Side-chain substitutions in a minibinder against an EF-hand protein

The target is an EF-hand domain-containing protein from Pentapetalae.

Target sequence: MADEQAELNRIFKRFDLNGDGKISAAELGDCLKTLGSVTAEEVKRMMAEIDTDGDGSISYQEFLDFAKANSGLMKDVAKIF

Starting binder: PSVKELEKELDKLLKKAKKIFNLSDEIFNLLKEAFFEVFRKKAEKLKKKGKEEEVEKVLRRYIDYLKFHLVAFDFFEDLIEKAEKKLQ

Predicted complex (target, then binder):
Amino acid sequence: MADEQAELNRIFKRFDLNGDGKISAAELGDCLKTLGSVTAEEVKRMMAEIDTDGDGSISYQEFLDFAKANSGLMKDVAKIF
Amino acid sequence: PSVKELEKELDKLLKKAKKIFNLSDEIFNLLKEAFFEVFRKKAEKLKKKGKEEEVEKVLRRYIDYLKFHLVAFDFFEDLIEKAEKKLQ
Repeated sequence: MADEQAELNRIFKRFDLNGDGKISAAELGDCLKTLGSVTAEEVKRMMAEIDTDGDGSISYQEFLDFAKANSGLMKDVAKIF
Repeated sequence: PSVKELEKELDKLLKKAKKIFNLSDEIFNLLKEAFFEVFRKKAEKLKKKGKEEEVEKVLRRYIDYLKFHLVAFDFFEDLIEKAEKKLQ
């Protein structure tokens, strides 16, 4: 549990390029390019999914809520091993 | 058919992870099988709860969450170690 929050904090900080405590659509897109091409439409979809207050940025709390809703993915995969 | 598209996207993302972490074919195949099993089981659980209409959205969220982990390089090292132990 403590390890998970430290991991989530590192992930969030990797995307928060200007250090303002939020992830902008531009920062999200720039970081996702490390995985290959990314479209503006993909970035917009991901922003809409996570940015629950609709201010155009992902706050740390919004990211935590998203991560908690999906934490089962990584835990379930790890259990197979 | 939308689940099949999500499975294709997962396969593409895991192939990217294979290159990022320089995974052997054996480790890659173990991880791929594990992720696909988890996706399939999640879809089955949602259908059993009468939430079949949510399957695509939930699996899409899993893929998005995996993308965050790959960009940060945080999760796969532990998972790779577990897969290596399985192969012994």

All structures and binding effects described here were computed, not measured.

Trial 1 introduced Glu37Gly, Tyr65Asn and Leu70Met into the starting binder, and predicted affinity fell sharply. Gly37 gave up the contact with target Ile80, while the short Asn65 still reached target Phe66 and Asn70 but no longer Ala67 or Met74. Met70 met target Leu35 as leucine had. Lost packing was the likely cost, perhaps compounded by glycine loosening helix 2.

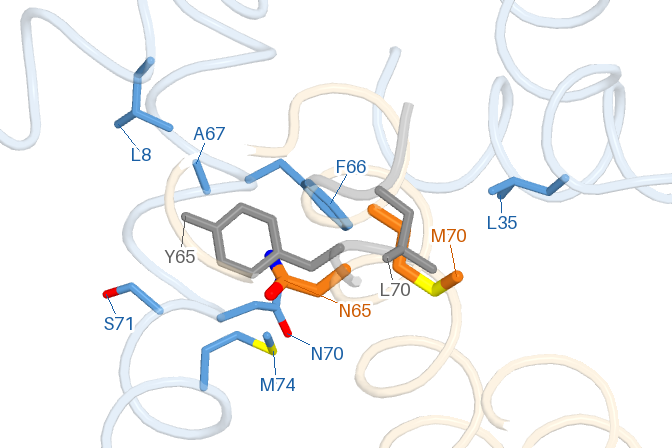
Tyr65Asn and Leu70Met near target Leu35, Phe66, Asn70 and Met74, with old side chains gray, new ones orange and target residues blue. The close-ups each come from a single predicted structure, whose polar contacts are dashed; the text counts only contacts that most of the models share.

In trial 2, Arg60Glu, Tyr62Asn, Phe68Glu and Phe75Tyr ranked far worse than the starting design. No reliable binding pose emerged. Phe68, on helix 3, had occupied a hydrophobic pocket lined by target Ile11, Phe15, Leu28, Met46, Ile50, Phe63 and Phe66. Burying a charge there is costly, which made glutamate the chief suspect.

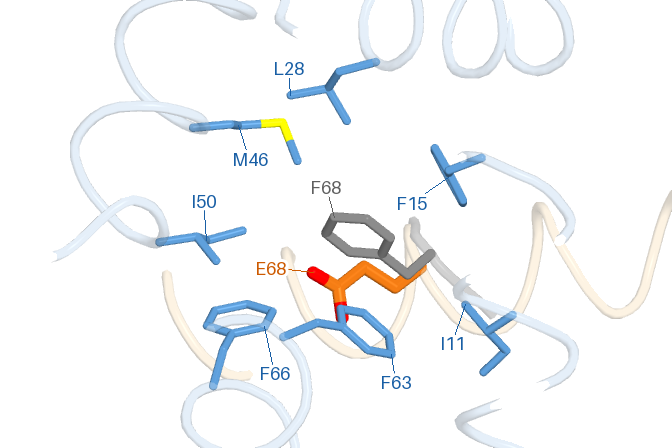
Phe68Glu, laid onto the earlier pose, among target Ile11, Phe15, Phe63 and Phe66.

Trial 3 combined Val38Ala, Phe39Leu and Tyr62Gln, and predicted affinity rose. Gln62 kept the tyrosine's contacts with target Asn70 and Leu73 and added a hydrogen bond to the Leu73 backbone. The smaller Ala38 and Leu39 only grazed the target, but binder Lys42 gained a salt bridge to target Asp76. Less bulk may have let helix 2 settle into that pairing. This variant became the current lead.

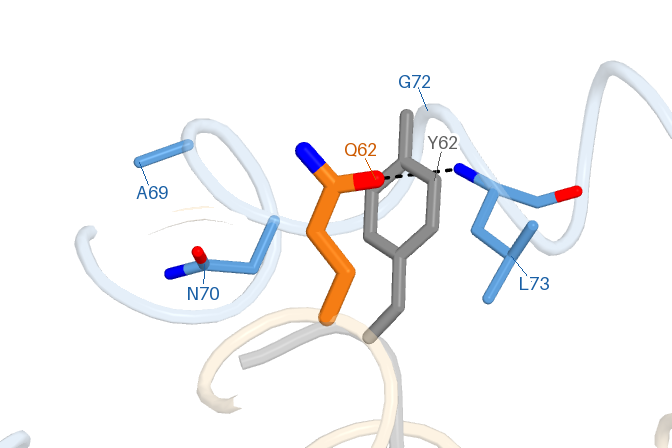
Tyr62Gln beside target Asn70 and Leu73.

Trial 4 brought in Lys42Arg, Lys47Arg and Phe68Met, for a higher predicted affinity. Arg42 retained the salt bridge to target Asp76 and hydrogen-bonded to the Gly72 backbone, while Arg47 made no lasting contact. Met68 touched less of the pocket, keeping target Phe15 and Phe63, but binder Tyr65 now reached Phe63 too. The flexible methionine may have helped helix 3 seat itself. All three substitutions were carried forward.

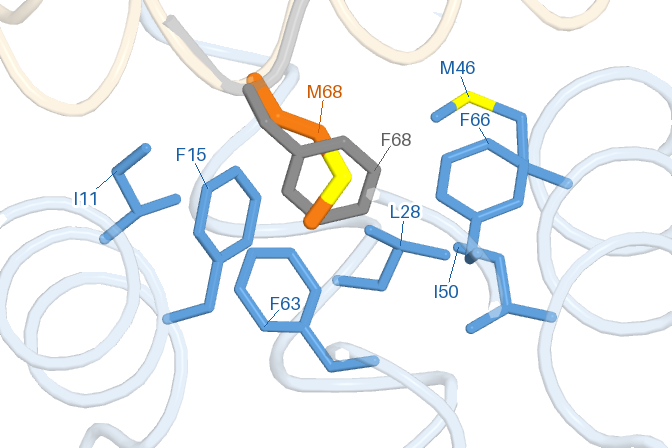
Phe68Met among target Phe15, Met46, Phe63 and Phe66.

With Leu13Phe, Ala38Thr and Arg60Met, trial 5 ranked worse than the current lead. Phe13 rested against target Leu35, Thr38 hydrogen-bonded to the target Asp76 backbone, and Met60 removed a like-charge pairing with target Arg45. Against these apparent gains, binder Leu30, Leu39 and Arg42 lost packing, suggesting that helix 2 had been displaced.

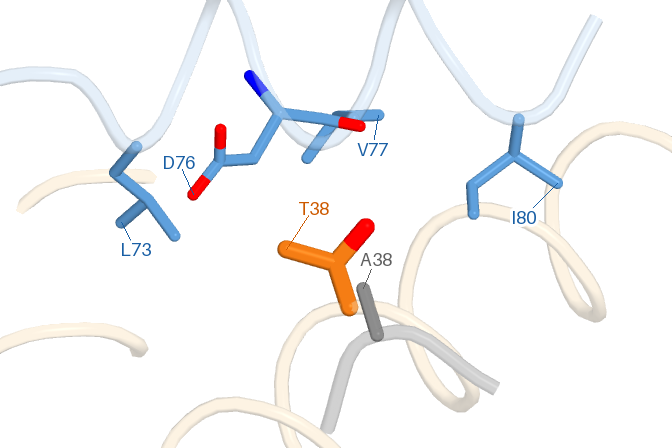
Ala38Thr near target Asp76 and Val77.

Trial 6 tested Gln62Phe, Asp64Tyr and Ala72Ser, which were computed to be strongly unfavorable. Phe62 could not form glutamine's hydrogen bond to target Leu73, Tyr64 exchanged the salt bridge with target Arg45 for packing, and Ser72 lost touch with target Arg14. Binder Arg42 also lost its bond to target Gly72. Aromatic bulk seemed a poor replacement for these polar links.

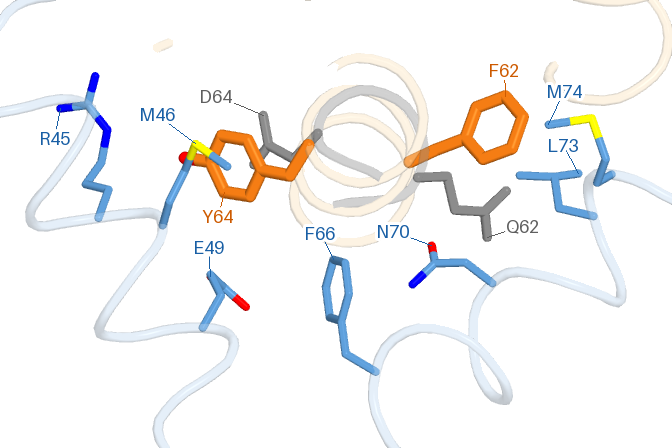
Asp64Tyr and Gln62Phe near target Arg45, Glu49, Leu73 and Met74.

Ala34Tyr, Ala72Gln, Asp74Leu and Ala83Trp, in trial 7, gave a much lower predicted affinity. The complex could not be modelled with confidence. Ala34 and Ala83 had lain against target Phe81, and Ala72 against target Ile11 and Arg14, so larger side chains may not have fitted. Leu74 also removed the charge that had paired with target Arg10.

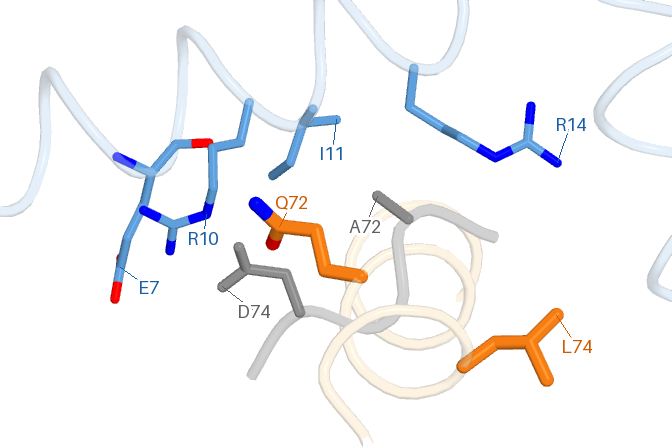
Ala72Gln and Asp74Leu, laid onto the earlier pose, near target Arg10, Ile11 and Arg14.

Trial 8 made Ala38Leu, Gln62Asp and Asp64Asn, and the design ranked far worse. Leu38 pressed against target Leu73, Asp76 and Val77, while binder Arg42 lost its hold on target Gly72. Asp62 hydrogen-bonded to target Asn70 instead of the Leu73 backbone, and Asn64 dropped the salt bridge to target Arg45. Crowding and lost backbone bonds were plausible causes.

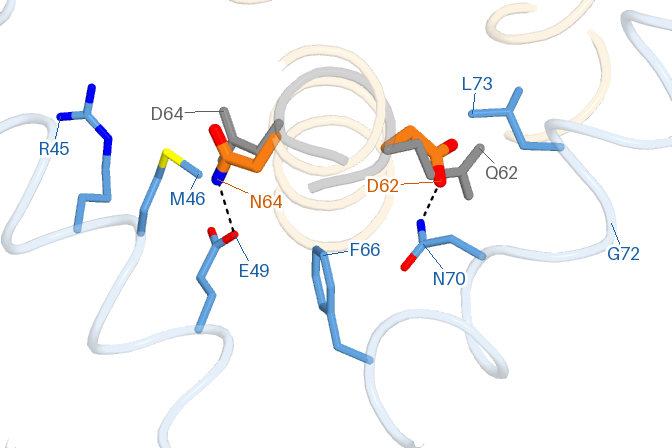
Asp64Asn and Gln62Asp near target Arg45, Asn70 and Leu73.

In trial 9, Leu66Phe, Phe75Met and Lys86Met lowered predicted affinity. Phe66 and Met75 of the binder both still touched target Met74, but binder Tyr65 no longer did. Met86 stayed against target Phe81 without lysine's hydrogen bond to the Ile80 backbone. These small losses may have added up.

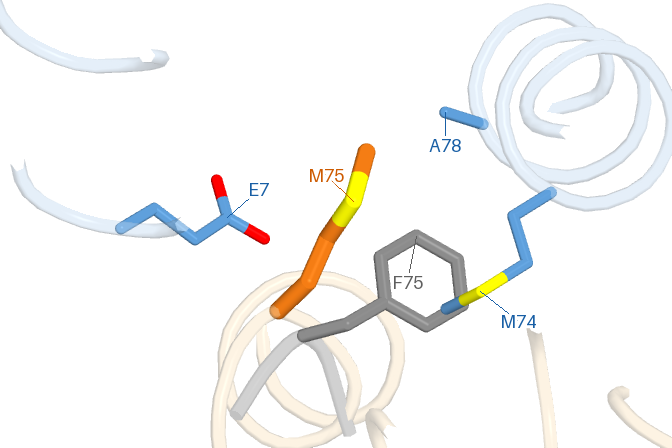
Phe75Met near target Met74.

Trial 10 carried Lys16Arg, Arg60Ile and Phe75Asp, and predicted affinity dropped steeply. Arg16 lost the hydrogen bond to the target Leu35 backbone, and Ile60 remained against target Arg45. Asp75 abandoned the hydrophobic contact with target Met74 and sat near target Glu7, where like charges probably repelled.

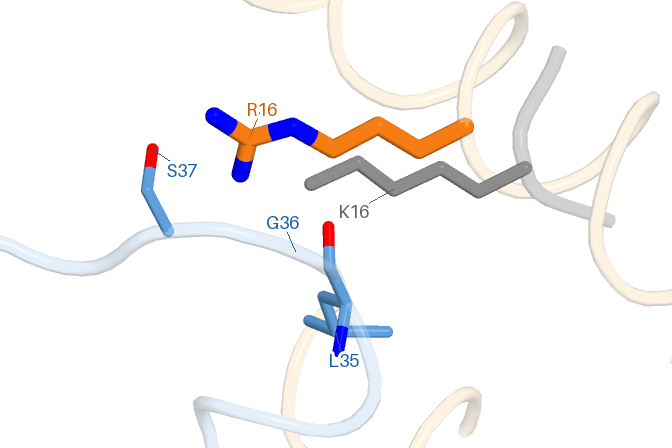
Lys16Arg beside target Leu35 and Gly36.

Leu13Thr, Asp64Ile and Tyr65Phe were computed to be unfavorable in trial 11. Thr13 lost a faint contact with target Leu35, and Ile64 kept target Met46 but not the Arg45 salt bridge. Phe65 preserved the tyrosine's packing and added target Leu8, so the cost may have lain in the other substitutions, though none was isolated.

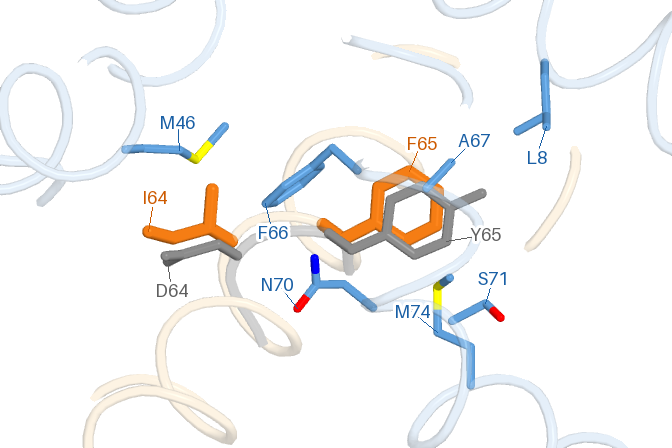
Tyr65Phe and Asp64Ile near target Leu8, Met46, Phe66 and Met74.

Trial 12, with Leu13Met, Ala38Met and Leu66Val, ranked far below the current lead. Met13 made no stable contact, and the shorter Val66 hardly reached target Met74. Met38 leaned on target Leu73 and Val77, while binder Leu39, Arg42 and Gln62 each lost packing nearby. Enlarging position 38 again appeared to disturb its neighbors.

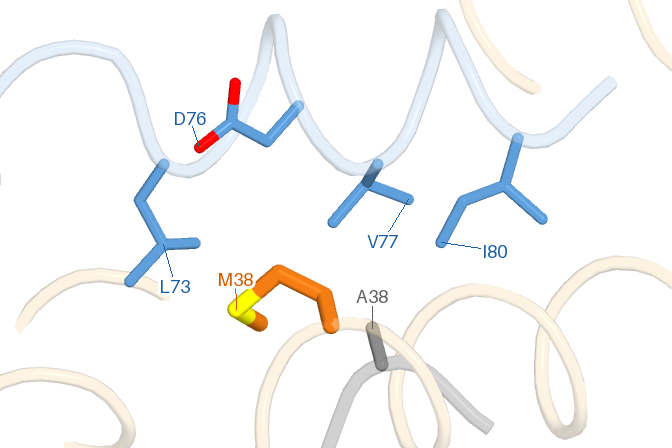
Ala38Met near target Leu73 and Val77.

Trial 13 introduced Ala38Asn, Leu39Phe and Val71Gln, and predicted affinity was far lower. No dependable pose was found. Val71 had nestled among target Arg14, Phe15, Cys31, Leu32 and Leu35, a largely nonpolar site probably ill suited to a longer, polar amide. Positions 38 and 39 also gained bulk beside target Leu73.

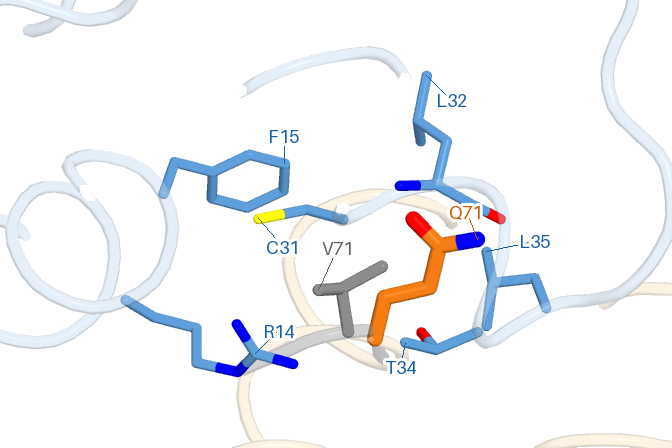
Val71Gln, laid onto the earlier pose, near target Phe15, Cys31, Leu32 and Leu35.

For Lys16Arg, Ile63Leu and Lys82Ser in trial 14, predicted affinity fell. This time Arg16 kept the hydrogen bond to target Leu35, and Leu63 brushed target Leu73 just as isoleucine had. Ser82 was too short to preserve lysine's packing on target Phe81, a possible reason for the decline.

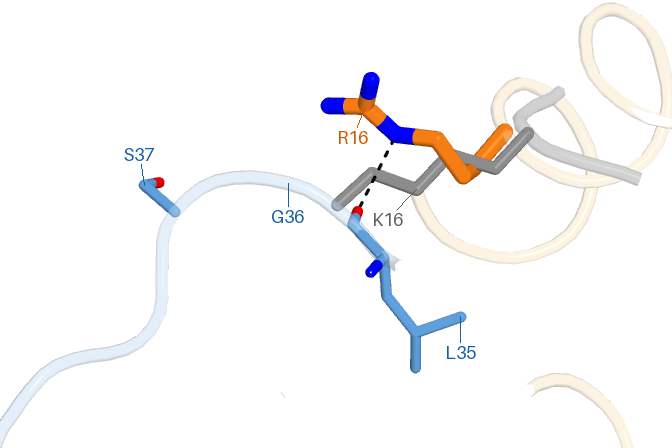
Lys16Arg next to target Leu35, Gly36 and Ser37.

Trial 15 combined Glu37Gln, Ala38Gly and Met68Pro, a set computed to be highly unfavorable. The binder's placement became uncertain. Positions 37 and 38 had made only light contacts, whereas Met68 had reached target Phe15 and Phe63. Proline likely both vacated that pocket and distorted helix 3, and glycine may have weakened helix 2.

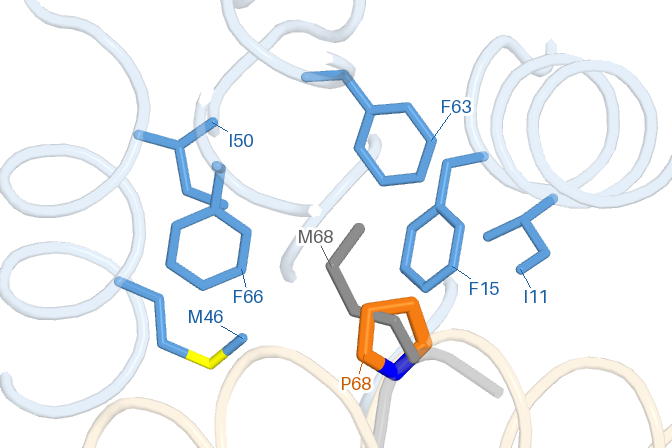
Met68Pro, laid onto the earlier pose, near target Phe15 and Phe63.

In trial 16, Phe35Thr, Arg60Gln, Tyr65Pro and Ala83Val ranked much worse. Again there was no trustworthy pose. Phe35 had touched target Val77, and Tyr65 had spanned the target surface from Phe63 to Met74. Removing both rings while placing proline within helix 3 probably undermined the interface.

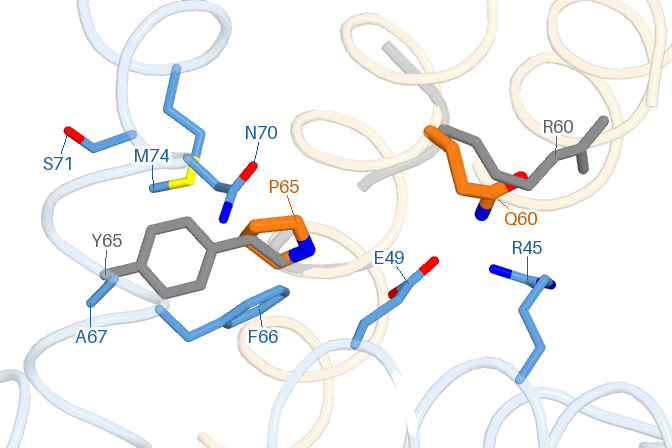
Tyr65Pro and Arg60Gln, laid onto the earlier pose, near target Arg45, Phe66 and Met74.

Trial 17 tested Leu31Ala, Leu79Ser and Ala83Leu, and predicted affinity was lower. All three positions still touched target Phe81, but Ser79 lost target Val77, and binder Leu30 lost Phe81. The larger Leu83 apparently did not make up for two leucines removed from this hydrophobic cluster.

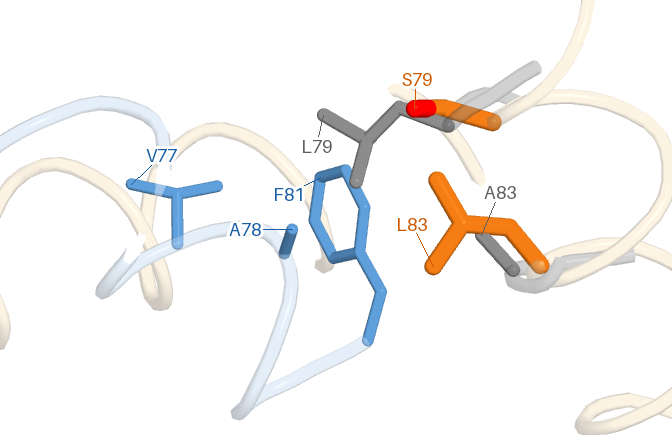
Leu79Ser and Ala83Leu near target Val77 and Phe81.

Trial 18 made Lys57Arg, His69Asn, Phe73Gly and Asp74Gly, and the design ranked better. Arg57 stayed clear of the target, and Asn69 kept target Met74 while releasing Ile11. In the loop before helix 4, Gly73 grazed target Arg10. Gly74 gave up the Arg10 salt bridge but replaced a like-charge pairing with target Glu7 with a backbone hydrogen bond to it. The glycines may have let the loop reshape, as binder Phe75 now lay against the target's first helix and binder Glu77 paired with Arg10. This became the current lead.

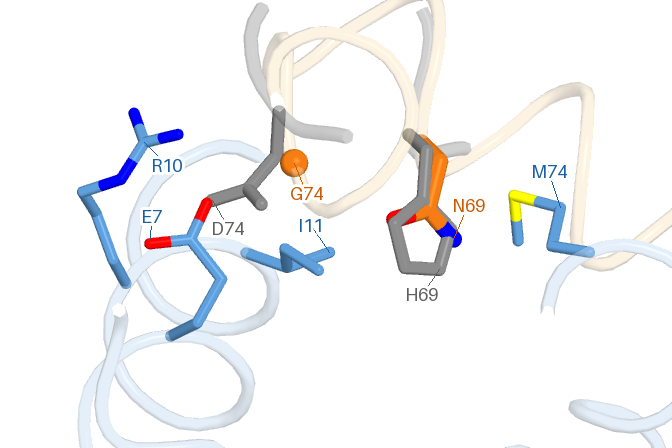
Asp74Gly and His69Asn near target Glu7, Arg10, Ile11 and Met74.

Trial 19 applied Arg42Gly, Asp64Asn and Ala72Ser, leaving predicted affinity essentially unchanged. Gly42 lost the links to target Gly72 and Asp76. Asn64 traded the Arg45 salt bridge for a hydrogen bond to target Glu49, which aspartate had probably repelled, and Ser72 still packed on target Ile11 and Arg14. Gains may have offset losses, but the contacts did not settle this. The result suggested that Asp64Asn and Ala72Ser were not the main culprits earlier. The current lead was retained.

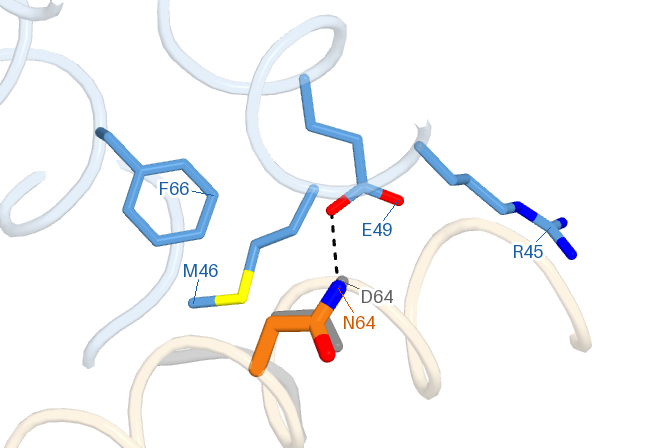
Asp64Asn near target Arg45, Met46 and Glu49.

The best design came from trial 18 and included the substitutions from trials 3 and 4. It ranked far better than the start, with a confidently predicted interface.

Final binder: PSVKELEKELDKLLKKAKKIFNLSDEIFNLLKEAFFEALRKRAEKLRKKGKEEEVERVLRRQIDYLKMNLVAGGFFEDLIEKAEKKLQ

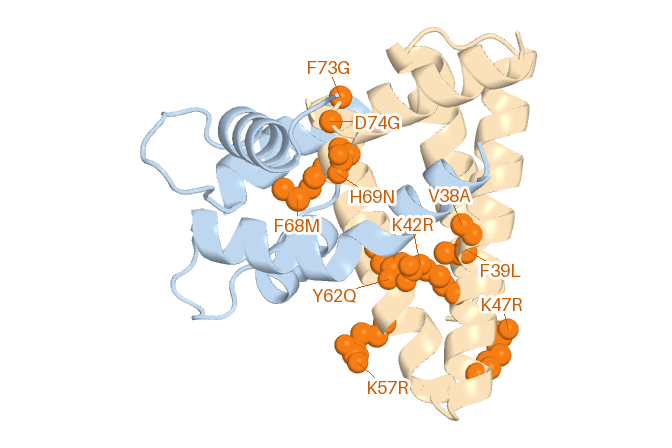
The final complex, with the target pale blue, the binder pale orange and side chains that differ from the start as orange spheres.

The predictions favor an intact helix 3 with nonpolar anchors: an aromatic ring at binder position 65 across target Phe63, Phe66 and Met74, methionine at 68 against Phe15 and Phe63, and valine at 71 beside Cys31, Leu32 and Leu35. They also favor keeping binder Phe35 and Leu79 near target Val77, and Leu31 and Lys82 around target Phe81.

At the edges, the preferred designs had small residues at binder positions 38 and 72, glutamine at 62 for the target Leu73 backbone, and glycines at 73 and 74 near target Glu7 and Arg10. The salt bridges from binder Arg42 and Asp64 appeared dispensable, at least when changed together. Because substitutions always came in groups, each preference is an inference. The predictions argue against proline in helix 3, charged or polar groups at the anchors, added bulk at 38, and acidic side chains facing target Glu7.